# Reading an antibody interface on a helix-turn-helix domain, step by step

The target is a helix-turn-helix DNA binding domain protein, a member of a family that typically uses a helix to read DNA. The binder is an antibody Fv, with one heavy and one light variable domain. Every structure and every outcome described here was computed, not measured, so any talk of stronger or weaker binding is a prediction.

Target sequence: MMIDPQTRSLTDAGFNLADKIDEWLDGHAGLHAPSTIARGVKANTVEVWQVLQWLEREVMVDADGNGRLRKYGARMSHCYAR

Starting design, heavy then light chain: VH: EVKLLESGPGLVQPSQTLSLTCTVSGFSLTNYVVSWVRQPPGKGLEWIAAIFGNGGTDYNSALKSRLSINRDTSKSQVFLKMNSLQTEDTAIYFCTRSSIVSPLGYWGPGTMVTVSS VL: DIQMTQSPPSLSASLGDKVTITCQASQDIYNRLAWYQQKPGKAPRQLIRYAAHRMLGTPSRFSGSGSGRDFSFSISNVASEDIASYYCLQFYGLLTFGAGTKLEIK

Predicted structure:
């Protein structure tokens, strides 16, 4: 639902959730677990995790940690025109 | 709620320098890209400059020699300067913000700049 | 720099028609294309991002498709509130807009 399995890109719902994640991360400094972000945006943790993985592959969020312990935060250097 | 509001001089003379201010609220300038886009009367949209969350900048190649974009993050303001104004610089100037998945997703109402003797 | 060639420059349609606007990029931009609507006297509004993905609040009669260099934007069941100019934007490189398409309803 959040990721199209054929294109491996976000669906419309995935992009809408990405907007909510973006706004929440802007208001909360540092790195956060997917479960913390999911509570903040009132969304399913697995779906938030799927969107965060896509955002990370696109270099749109900062991330650190291993596997299930990986945490995510706002990326200060993000730009479309670079 | 994300808001952007442009302010500027309205009328300026040729050869003078344009100074525009975009005042933002509802987000941090250190996390988002803010751009300026202009539109001459009856014509299309032209992206002209951006300032990134880290303070880096990009400019429209044709205008780069005349442009400077800066900000004051503590005042939530972005500034555009354009030197050596000519009549063809007459346009509505918009301030816009991108999101991580929405290029130029938020727009101010624009401010009209008329370059005339 | 990446040029966007948008066609047609203007359209005249009847209520209920389907219309299609195209943009062609001067190089591969993958899916890094967005569509904007600008009603007279107003700021632009983003309708579609990443070639095909409607923004929240974009009516389903608006659609986008394409990838690479060739992109289309369609309005089905054109309504009077669709009187506007429409622009594509590429965001793969330094941002460039198409020249715009003015839609009139007759």
């Amino acid at each position: 639902m959040m990721i199209d399995p054929q294109t491996r890109s976000l669906t419309d719902a995935g992009f809408n959730l990405a907007d909510k994640i973006d706004e929440w991360l802007d208001g909360h400094a540092g790195l956060h677990a997917p479960s913390t972000i999911a509570r903040g945006v009132k969304a399913n943790t697995v779906e938030v995790w799927q969107v965060l993985q896509w955002l990370e592959r696109e270099v749109m969020v900062d991330a650190d940690g291993n596997g299930r312990l990986r945490k995510y935060g706002a990326r200060m250097s993000h730009c479309y025109a670079r | 709620e994300v808001k952007l509001l442009e302010s500027g001089p309205g009328l300026v003379q040729p050869s003078q320098t344009l100074s525009l201010t975009c005042t933002v609220s509802g987000f941090s300038l250190t996390n988002y890209v803010v751009s300026w886009v202009r539109q001459p009367p009856g014509k299309g949209l032209e992206w002209i400059a951006a300032i990134f969350g880290n303070g880096g900048t990009d400019y429209n190649s044709a205008l780069k020699s005349r442009l400077s974009i800066n900000r004051d993050t503590s005042k939530s303001q972005v500034f555009l300067k354009m030197n050596s104004l000519q009549t063809e610089d007459t346009a509505i100037y918009f301030c816009t913000r991108s999101s991580i998945v929405s290029p130029l997703g938020y727009w101010g109402p624009g401010t009209m700049v008329t370059v005339s003797s | 720099d990446i040029q966007m060639t948008q066609s047609p420059p203007s359209l005249s349609a009847s209520l209920g028609d389907k219309v299609t606007i195209t943009c062609q990029a001067s190089q591969d931009i993958y899916n890094r294309l967005a569509w904007y609507q600008q009603k007279p006297g107003k700021a632009p509004r983003q309708l579609i991002r990443y070639a095909a993905h409607r923004m929240l609040g974009t009516p389903s009669r608006f659609s986008g498709s394409g990838s690479g260099r060739d992109f289309s934007f369609s309005i089905s069941n054109v309504a009077s509130e669709d009187i506007a100019s429409y622009y594509c934007l590429q965001f793969y490189g330094l941002l460039t807009f198409g020249a715009g398409t003015k839609l009139e309803i007759k």

Residues are numbered sequentially along each chain as shown, not by an antibody numbering scheme.

The starting design sits over a target helix lined with acids, including Asp19, Asp22 and Asp26, and reaches a strand near the target's end. On the heavy chain, Asn31 and Tyr32 in CDR-H1 hydrogen bond to target Asp26 and Asp22. In CDR-H3, Ile100 and Val101 fill a largely nonpolar area around target Phe15, Ala18, Trp54, Leu55 and Met60. On the light chain, Arg32 pairs with target Glu58, Arg49 with target Asp19, and Tyr50 and His53 lie against target Phe15. Each step below tries its mutations on the current lead, meaning the best design so far.

Step 1. The mutations are heavy G26H + light H53V. Heavy Gly26, in CDR-H1, only grazes target Asp26. Light His53, in CDR-L2, rests on target Thr11 and Phe15 and hydrogen bonds to target Asp12. Binding to the target under this pair is predicted to be impaired, so the lead stays as it was. Val53 still touches Asp12 and Phe15, but its side chain cannot hydrogen bond, and heavy His26 finds no lasting partner. The lost polar link to Asp12 is a likely cause, though the two mutations were not separated.

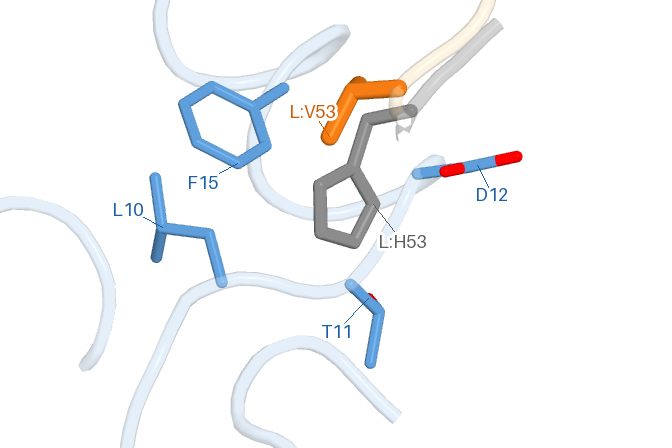
Close-up of light H53V with target residues Leu10, Thr11, Asp12 and Phe15, showing the old side chain in gray, the new one in orange and the target in blue. Here and below, any dashes link polar atoms that lie close in one sampled model; only those that persist from model to model count as bonds in the text.

Step 2. The mutations are heavy P103R + light R49K + light Y92E. Heavy Pro103 (CDR-H3) and light Tyr92 (CDR-L3) have no lasting target contact. Light Arg49, a framework residue, lies on target Phe15, hydrogen bonds to Asn16 and forms a salt bridge with Asp19. Annotation for the trio: affinity-reducing, by a large predicted margin, and the lead is unchanged. Lys49 keeps Phe15 and Asp19 but loses Asn16. Arg103 reaches target Tyr80 but also comes close to target Arg75, and Glu92 merely brushes Tyr80. Repulsion between the two arginines may contribute, but no single mutation can be blamed.

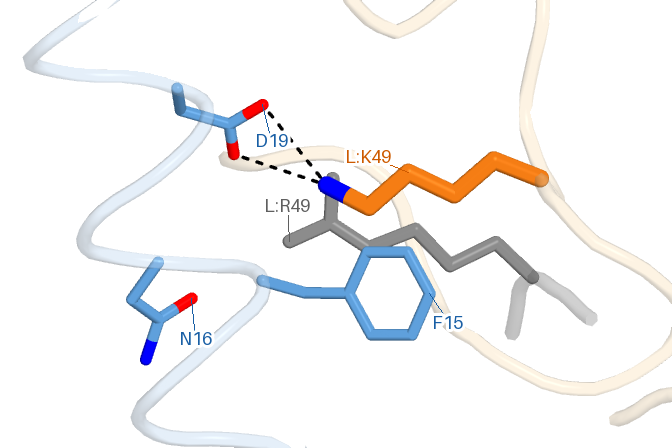
Close-up of light R49K with target residues Phe15, Asn16 and Asp19.

Step 3. The mutations are heavy N31Q + heavy S98D. Asn31 hydrogen bonds to target Asp26, while Ser98, in CDR-H3, rests on target Tyr80. For this variant, we'd expect binding to be weaker than the current lead's, and the lead stands. Gln31 now lies against target Asp26, Ala74 and Met76 without the hydrogen bond. Asp98 does gain one, to Tyr80. Meanwhile heavy Ile100 loses target Leu55 and heavy Val101 loses target Phe15, and this thinner nonpolar contact may explain the drop.

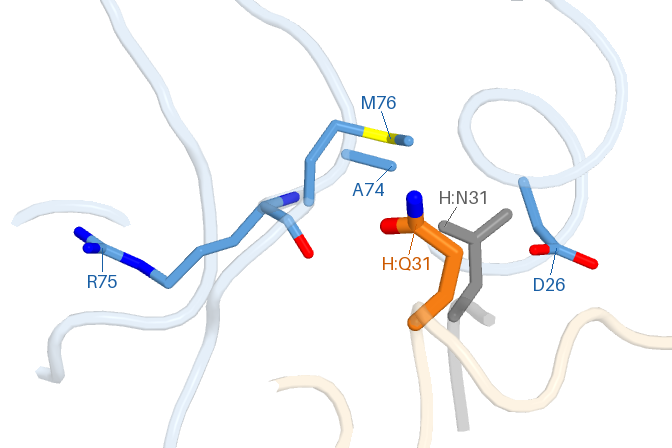
Close-up of heavy N31Q with target residues Asp26, Ala74, Arg75 and Met76.

Step 4. The mutations are heavy T30L + heavy D58N. Thr30, in CDR-H1, skims target Met76, and Asp58, in CDR-H2, has no lasting contact. Relative to the current lead, the pair is not predicted to alter the association with the target, so it is not carried forward. Leu30 settles against Met76, while Asn58 remains without a partner. One extra nonpolar contact is probably too little to matter here.

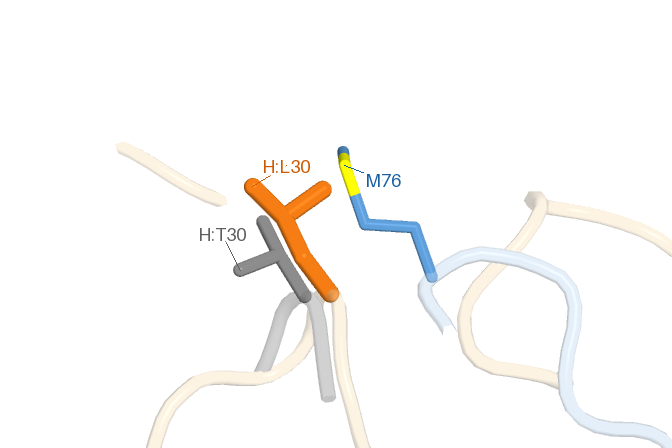
Close-up of heavy T30L with target residue Met76.

Step 5. The mutations are light R32H + light A52S. Arg32, in CDR-L1, forms a salt bridge with target Glu58, and Ala52, in CDR-L2, just reaches target Asp12. Binding to the target is predicted to be preserved, and the lead stays in place. His32 has no lasting contact, so the salt bridge is gone, while Ser52 touches Asp12 as lightly as before. The likely reading is that this charge pair adds little in this design.

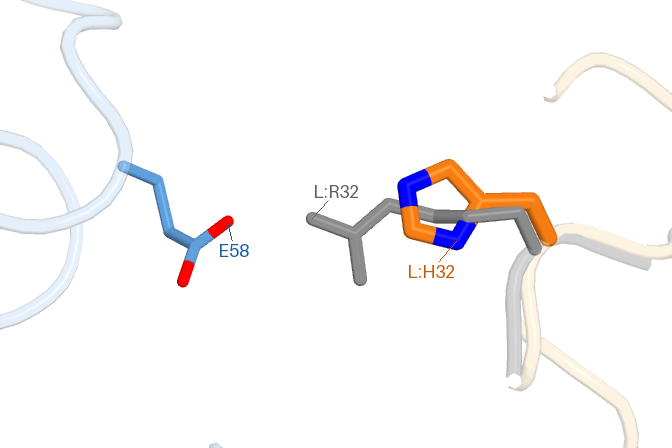
Close-up of light R32H with target residue Glu58.

Step 6. The mutations are heavy D58E + light R32P + light Y50R. Heavy Asp58 has no steady partner, light Arg32 pairs with target Glu58, and light Tyr50, in CDR-L2, lies on target Phe15. Annotation for the trio: affinity-reducing, as predicted, so the lead is kept. Glu58 and Pro32 make no lasting contact. Arg50 still covers Phe15, but light His53 loses target Thr11. Swapping an aromatic ring for a charged chain beside Phe15 may be the costly part. The lost salt bridge is a weaker suspect, since Step 5 also lost it and held level.

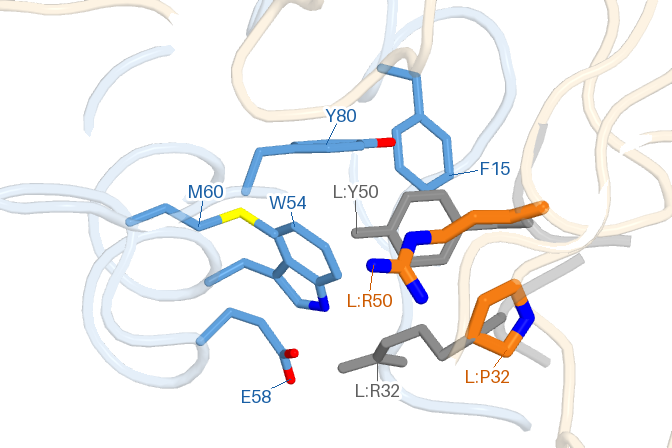
Close-up of light Y50R and light R32P with target residues Phe15, Trp54, Glu58, Met60 and Tyr80.

Step 7. The mutations are heavy V101I + light Y50Q. Val101, in CDR-H3, touches target Phe15, Ala18, Trp54 and Met60, and Tyr50 again lies on Phe15. For this variant, we'd expect binding to be much weaker than the current lead's, and the lead holds. Ile101 keeps all but Trp54, Gln50 keeps Phe15, and heavy Tyr106 drops its hydrogen bond to target Glu23. These are small changes for so large a drop. Losing the aromatic ring at light 50 could contribute, but the pair leaves that open.

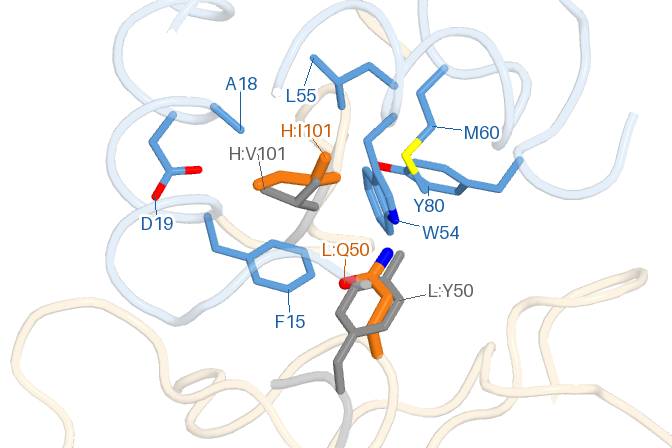
Close-up of heavy V101I and light Y50Q with target residues Phe15, Ala18, Asp19, Trp54, Leu55, Met60 and Tyr80.

Step 8. The mutations are heavy N31Q + heavy Y32R + light N31Q. Heavy Asn31 hydrogen bonds to target Asp26. Heavy Tyr32 hydrogen bonds to Asp22, including its backbone, and rests on Asp22 and Asp26. Light Asn31, in CDR-L1, has no lasting contact. Relative to the current lead, the trio is predicted to strengthen the association with the target, and all three mutations are carried forward. Arg32 forms salt bridges with both Asp22 and Asp26 and keeps a hydrogen bond to the backbone of Asp22. Heavy Gln31 moves onto target Ala29, and light Gln31 barely meets target Ser9. A positive charge between two acids is the likeliest source of the gain. Heavy N31Q was also in the weaker pair of Step 3, so it earns no credit of its own.

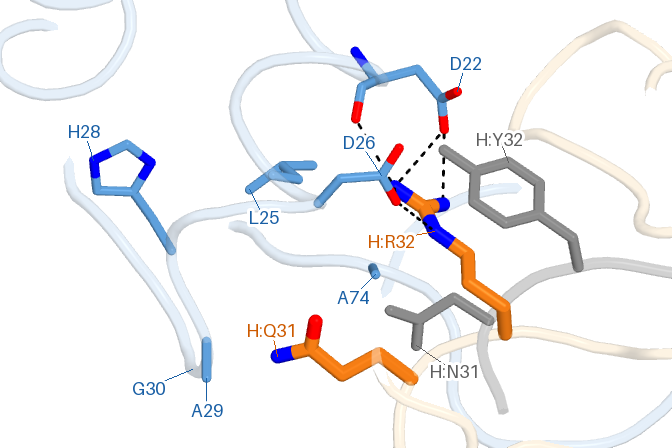
Close-up of heavy Y32R and heavy N31Q with target residues Asp22, Leu25, Asp26, His28, Ala29, Gly30 and Ala74.

Step 9. The mutations are heavy S98D + heavy P103D. In the current lead, both Ser98 and Pro103 rest on target Tyr80. Binding to the target under this pair is predicted to be improved, and both mutations join the lead. Asp103 hydrogen bonds to Tyr80, something a proline side chain cannot do, which may account for part of the gain. Asp98 has no steady contact in this model. Light Tyr92 also gains a backbone pairing with target Ala81. S98D sat in a losing pair in Step 3, so its own effect remains unclear.

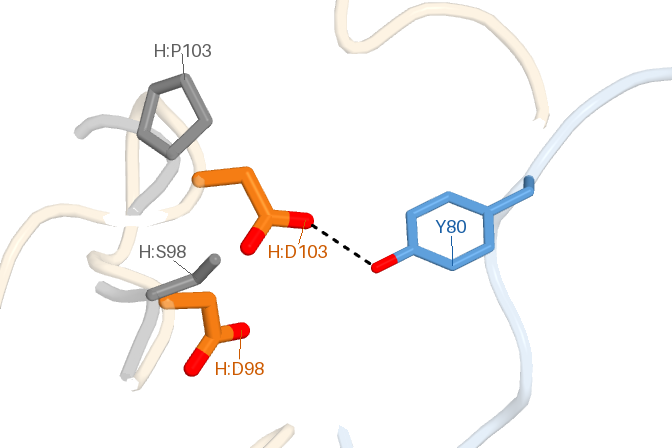
Close-up of heavy P103D and heavy S98D with target residue Tyr80.

Step 10. The mutations are heavy G26V + heavy R32Y, the second restoring the starting residue. Gly26 grazes target Asp26, while Arg32 holds its salt bridges to target Asp22 and Asp26. Annotation for the pair: affinity-reducing, with a large predicted loss, so the lead keeps Gly26 and Arg32. Tyr32 hydrogen bonds to Asp26 and lies on target Ala74, but no longer engages Asp22. Losing the positive charge beside two acids fits the drop, though G26V may share the blame.

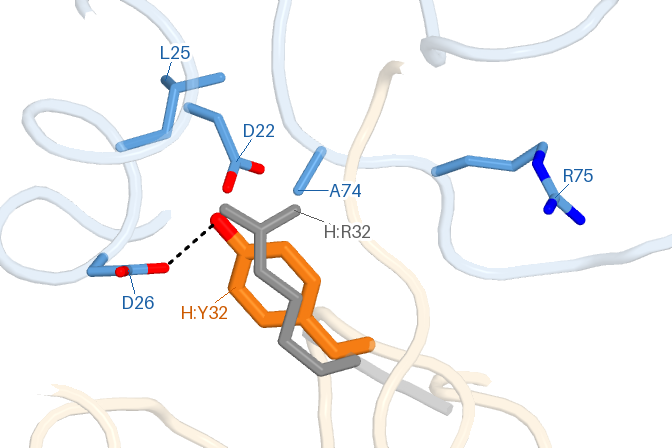
Close-up of heavy R32Y with target residues Asp22, Leu25, Asp26, Ala74 and Arg75.

Step 11. The mutations are heavy T30L + heavy V33L. Thr30 touches target Met76 lightly, and Val33, also in CDR-H1, does the same with target Tyr80. For this variant, we'd expect binding to be on par with the current lead's, and the lead is unchanged. Leu30 still only skims Met76, and Leu33 lightly meets both target His78 and Tyr80. With both side chains at the fringe of the contact, a little more nonpolar bulk probably changes little.

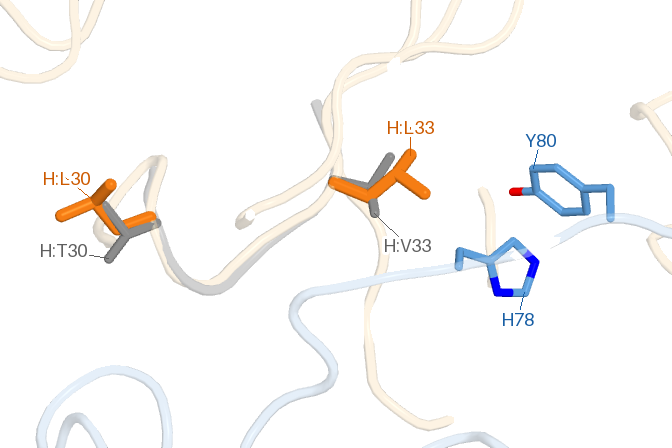
Close-up of heavy V33L and heavy T30L with target residues His78 and Tyr80.

Step 12. The mutations are light H53Y + light L94T. His53 hydrogen bonds to target Asp12 and rests on Phe15, and Leu94, in CDR-L3, lies against target Tyr80. Relative to the current lead, the pair is predicted to weaken the association with the target, and neither mutation is kept. Tyr53 stays on Phe15 but loses Asp12, and Thr94 hardly meets Tyr80. The lost link to Asp12 recalls Step 1, and the smaller, more polar Thr94 may add to the cost.

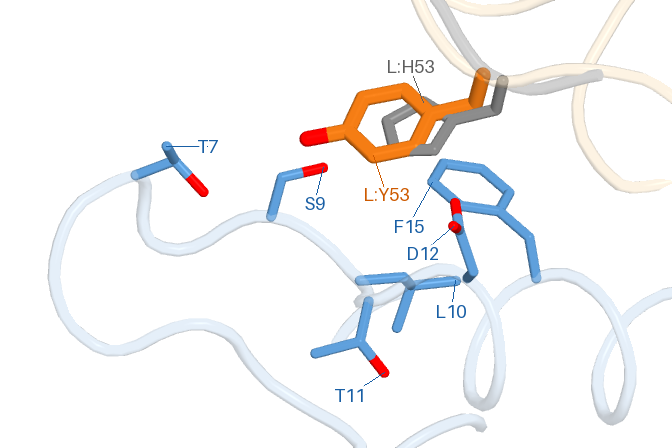
Close-up of light H53Y with target residues Thr7, Ser9, Leu10, Thr11, Asp12 and Phe15.

Step 13. The mutations are heavy G105A + light L56M. Neither Gly105, in CDR-H3, nor Leu56, in CDR-L2, has a steady target contact. Binding to the target under this pair is predicted to be improved, and both mutations are carried forward. Met56 now lies against target Asn16, while Ala105 still touches nothing lasting. Heavy Ile100 gains target Ile21 and Leu25, and this added nonpolar contact is a plausible reason, though the pair does not show which mutation matters.

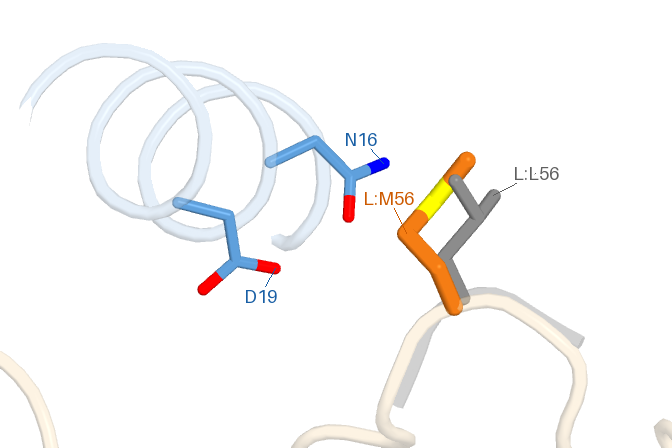
Close-up of light L56M with target residues Asn16 and Asp19.

Step 14. The mutations are heavy F52Q + heavy S99Y. Phe52, in CDR-H2, lies on target His78 and Tyr80, and Ser99, in CDR-H3, brushes target Asp22 and Met60. Annotation for the pair: affinity-reducing, by a large predicted margin, and the lead stays put. Gln52 hydrogen bonds to the backbone of His78 but no longer covers Tyr80. Tyr99 gains a hydrogen bond to target Asp19, yet heavy Asp58 loses its salt bridge with target Arg82. Removing an aromatic ring from beside Tyr80 is a likely cost, but S99Y cannot be cleared.

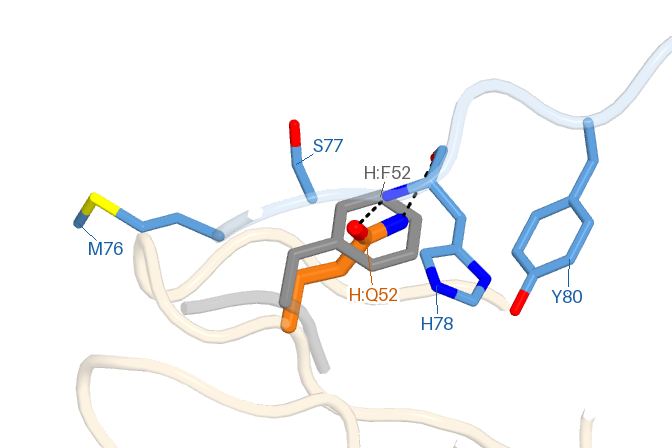
Close-up of heavy F52Q with target residues Met76, Ser77, His78 and Tyr80.

Step 15. The mutations are heavy G26A + heavy V101R. Gly26 grazes target Asp26, and Val101 rests on target Phe15. For this variant, we'd expect binding to be much weaker than the current lead's, so the lead stands. Arg101 touches Phe15, Ala18 and Asp19 and forms salt bridges with target Asp19 and Asp22. Those contacts alone would not foretell a loss. Placing a charge in a largely nonpolar area may cost more than the new pairs return.

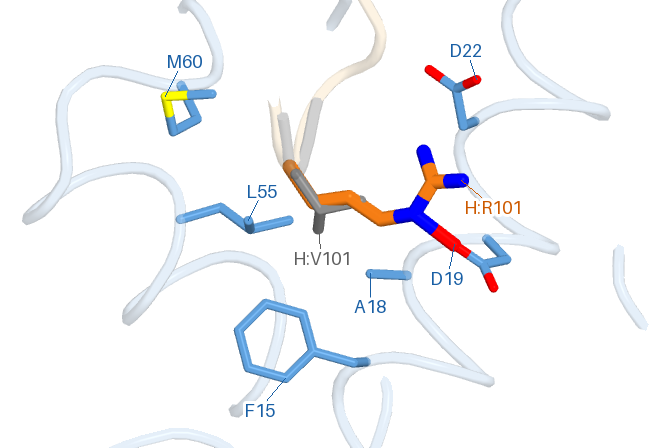
Close-up of heavy V101R with target residues Phe15, Ala18, Asp19, Asp22, Leu55 and Met60.

The best design overall is therefore the lead from Step 13. It carries heavy N31Q, Y32R, S98D, P103D and G105A, plus light N31Q and L56M, and its predicted advantage over the starting design is large.

Final design, heavy then light chain: VH: EVKLLESGPGLVQPSQTLSLTCTVSGFSLTQRVVSWVRQPPGKGLEWIAAIFGNGGTDYNSALKSRLSINRDTSKSQVFLKMNSLQTEDTAIYFCTRDSIVSDLAYWGPGTMVTVSS VL: DIQMTQSPPSLSASLGDKVTITCQASQDIYQRLAWYQQKPGKAPRQLIRYAAHRMMGTPSRFSGSGSGRDFSFSISNVASEDIASYYCLQFYGLLTFGAGTKLEIK

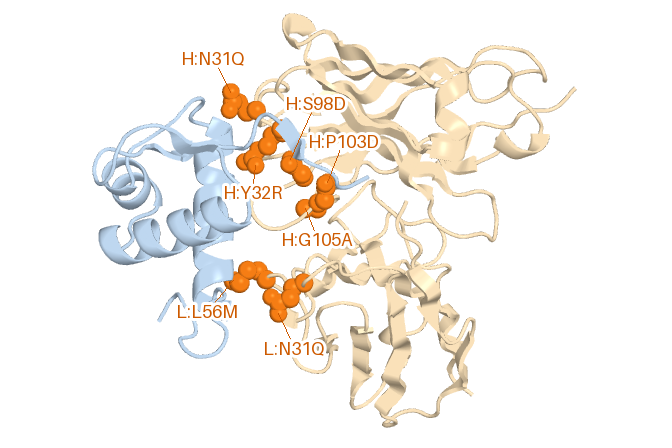
The whole final complex, with the target in pale blue, the binder in pale orange and the side chains that differ from the start as orange spheres.

What does this target want from a binder? Above all, the predictions favor positive charge facing its acidic helix. Heavy Arg32 is the clearest case: it arrives with a gain and leaves with a large loss, although other mutations came along both times. In the final model, heavy Arg97 also pairs with target Asp22 and Asp26, and light Arg49 with Asp19.

The nonpolar area wants compact, uncharged side chains. Heavy Ile100 sits among target Ile21, Leu25, Leu55 and Val61, and heavy Val101 meets Phe15. Both replacements tried at 101, isoleucine and arginine, came in pairs with large predicted losses, so valine is the safer choice. Near the strand, an aromatic at heavy 52 suits His78 and Tyr80, and an acid at heavy 103 can hydrogen bond to Tyr80.

On the light chain, the predictions favor keeping Tyr50 over Phe15 and keeping His53, which also reaches Asp12. Methionine at 56 is a reasonable choice, with its own share of the gain unproven. Light Arg32 looks more replaceable, since histidine there held level.

The things to avoid are a positive charge at heavy 103, near target Arg75, and a charge at heavy 101, even when it finds acidic partners. Changes at heavy Gly26 also deserve caution: histidine, valine and alanine all appeared in weaker designs, though never alone.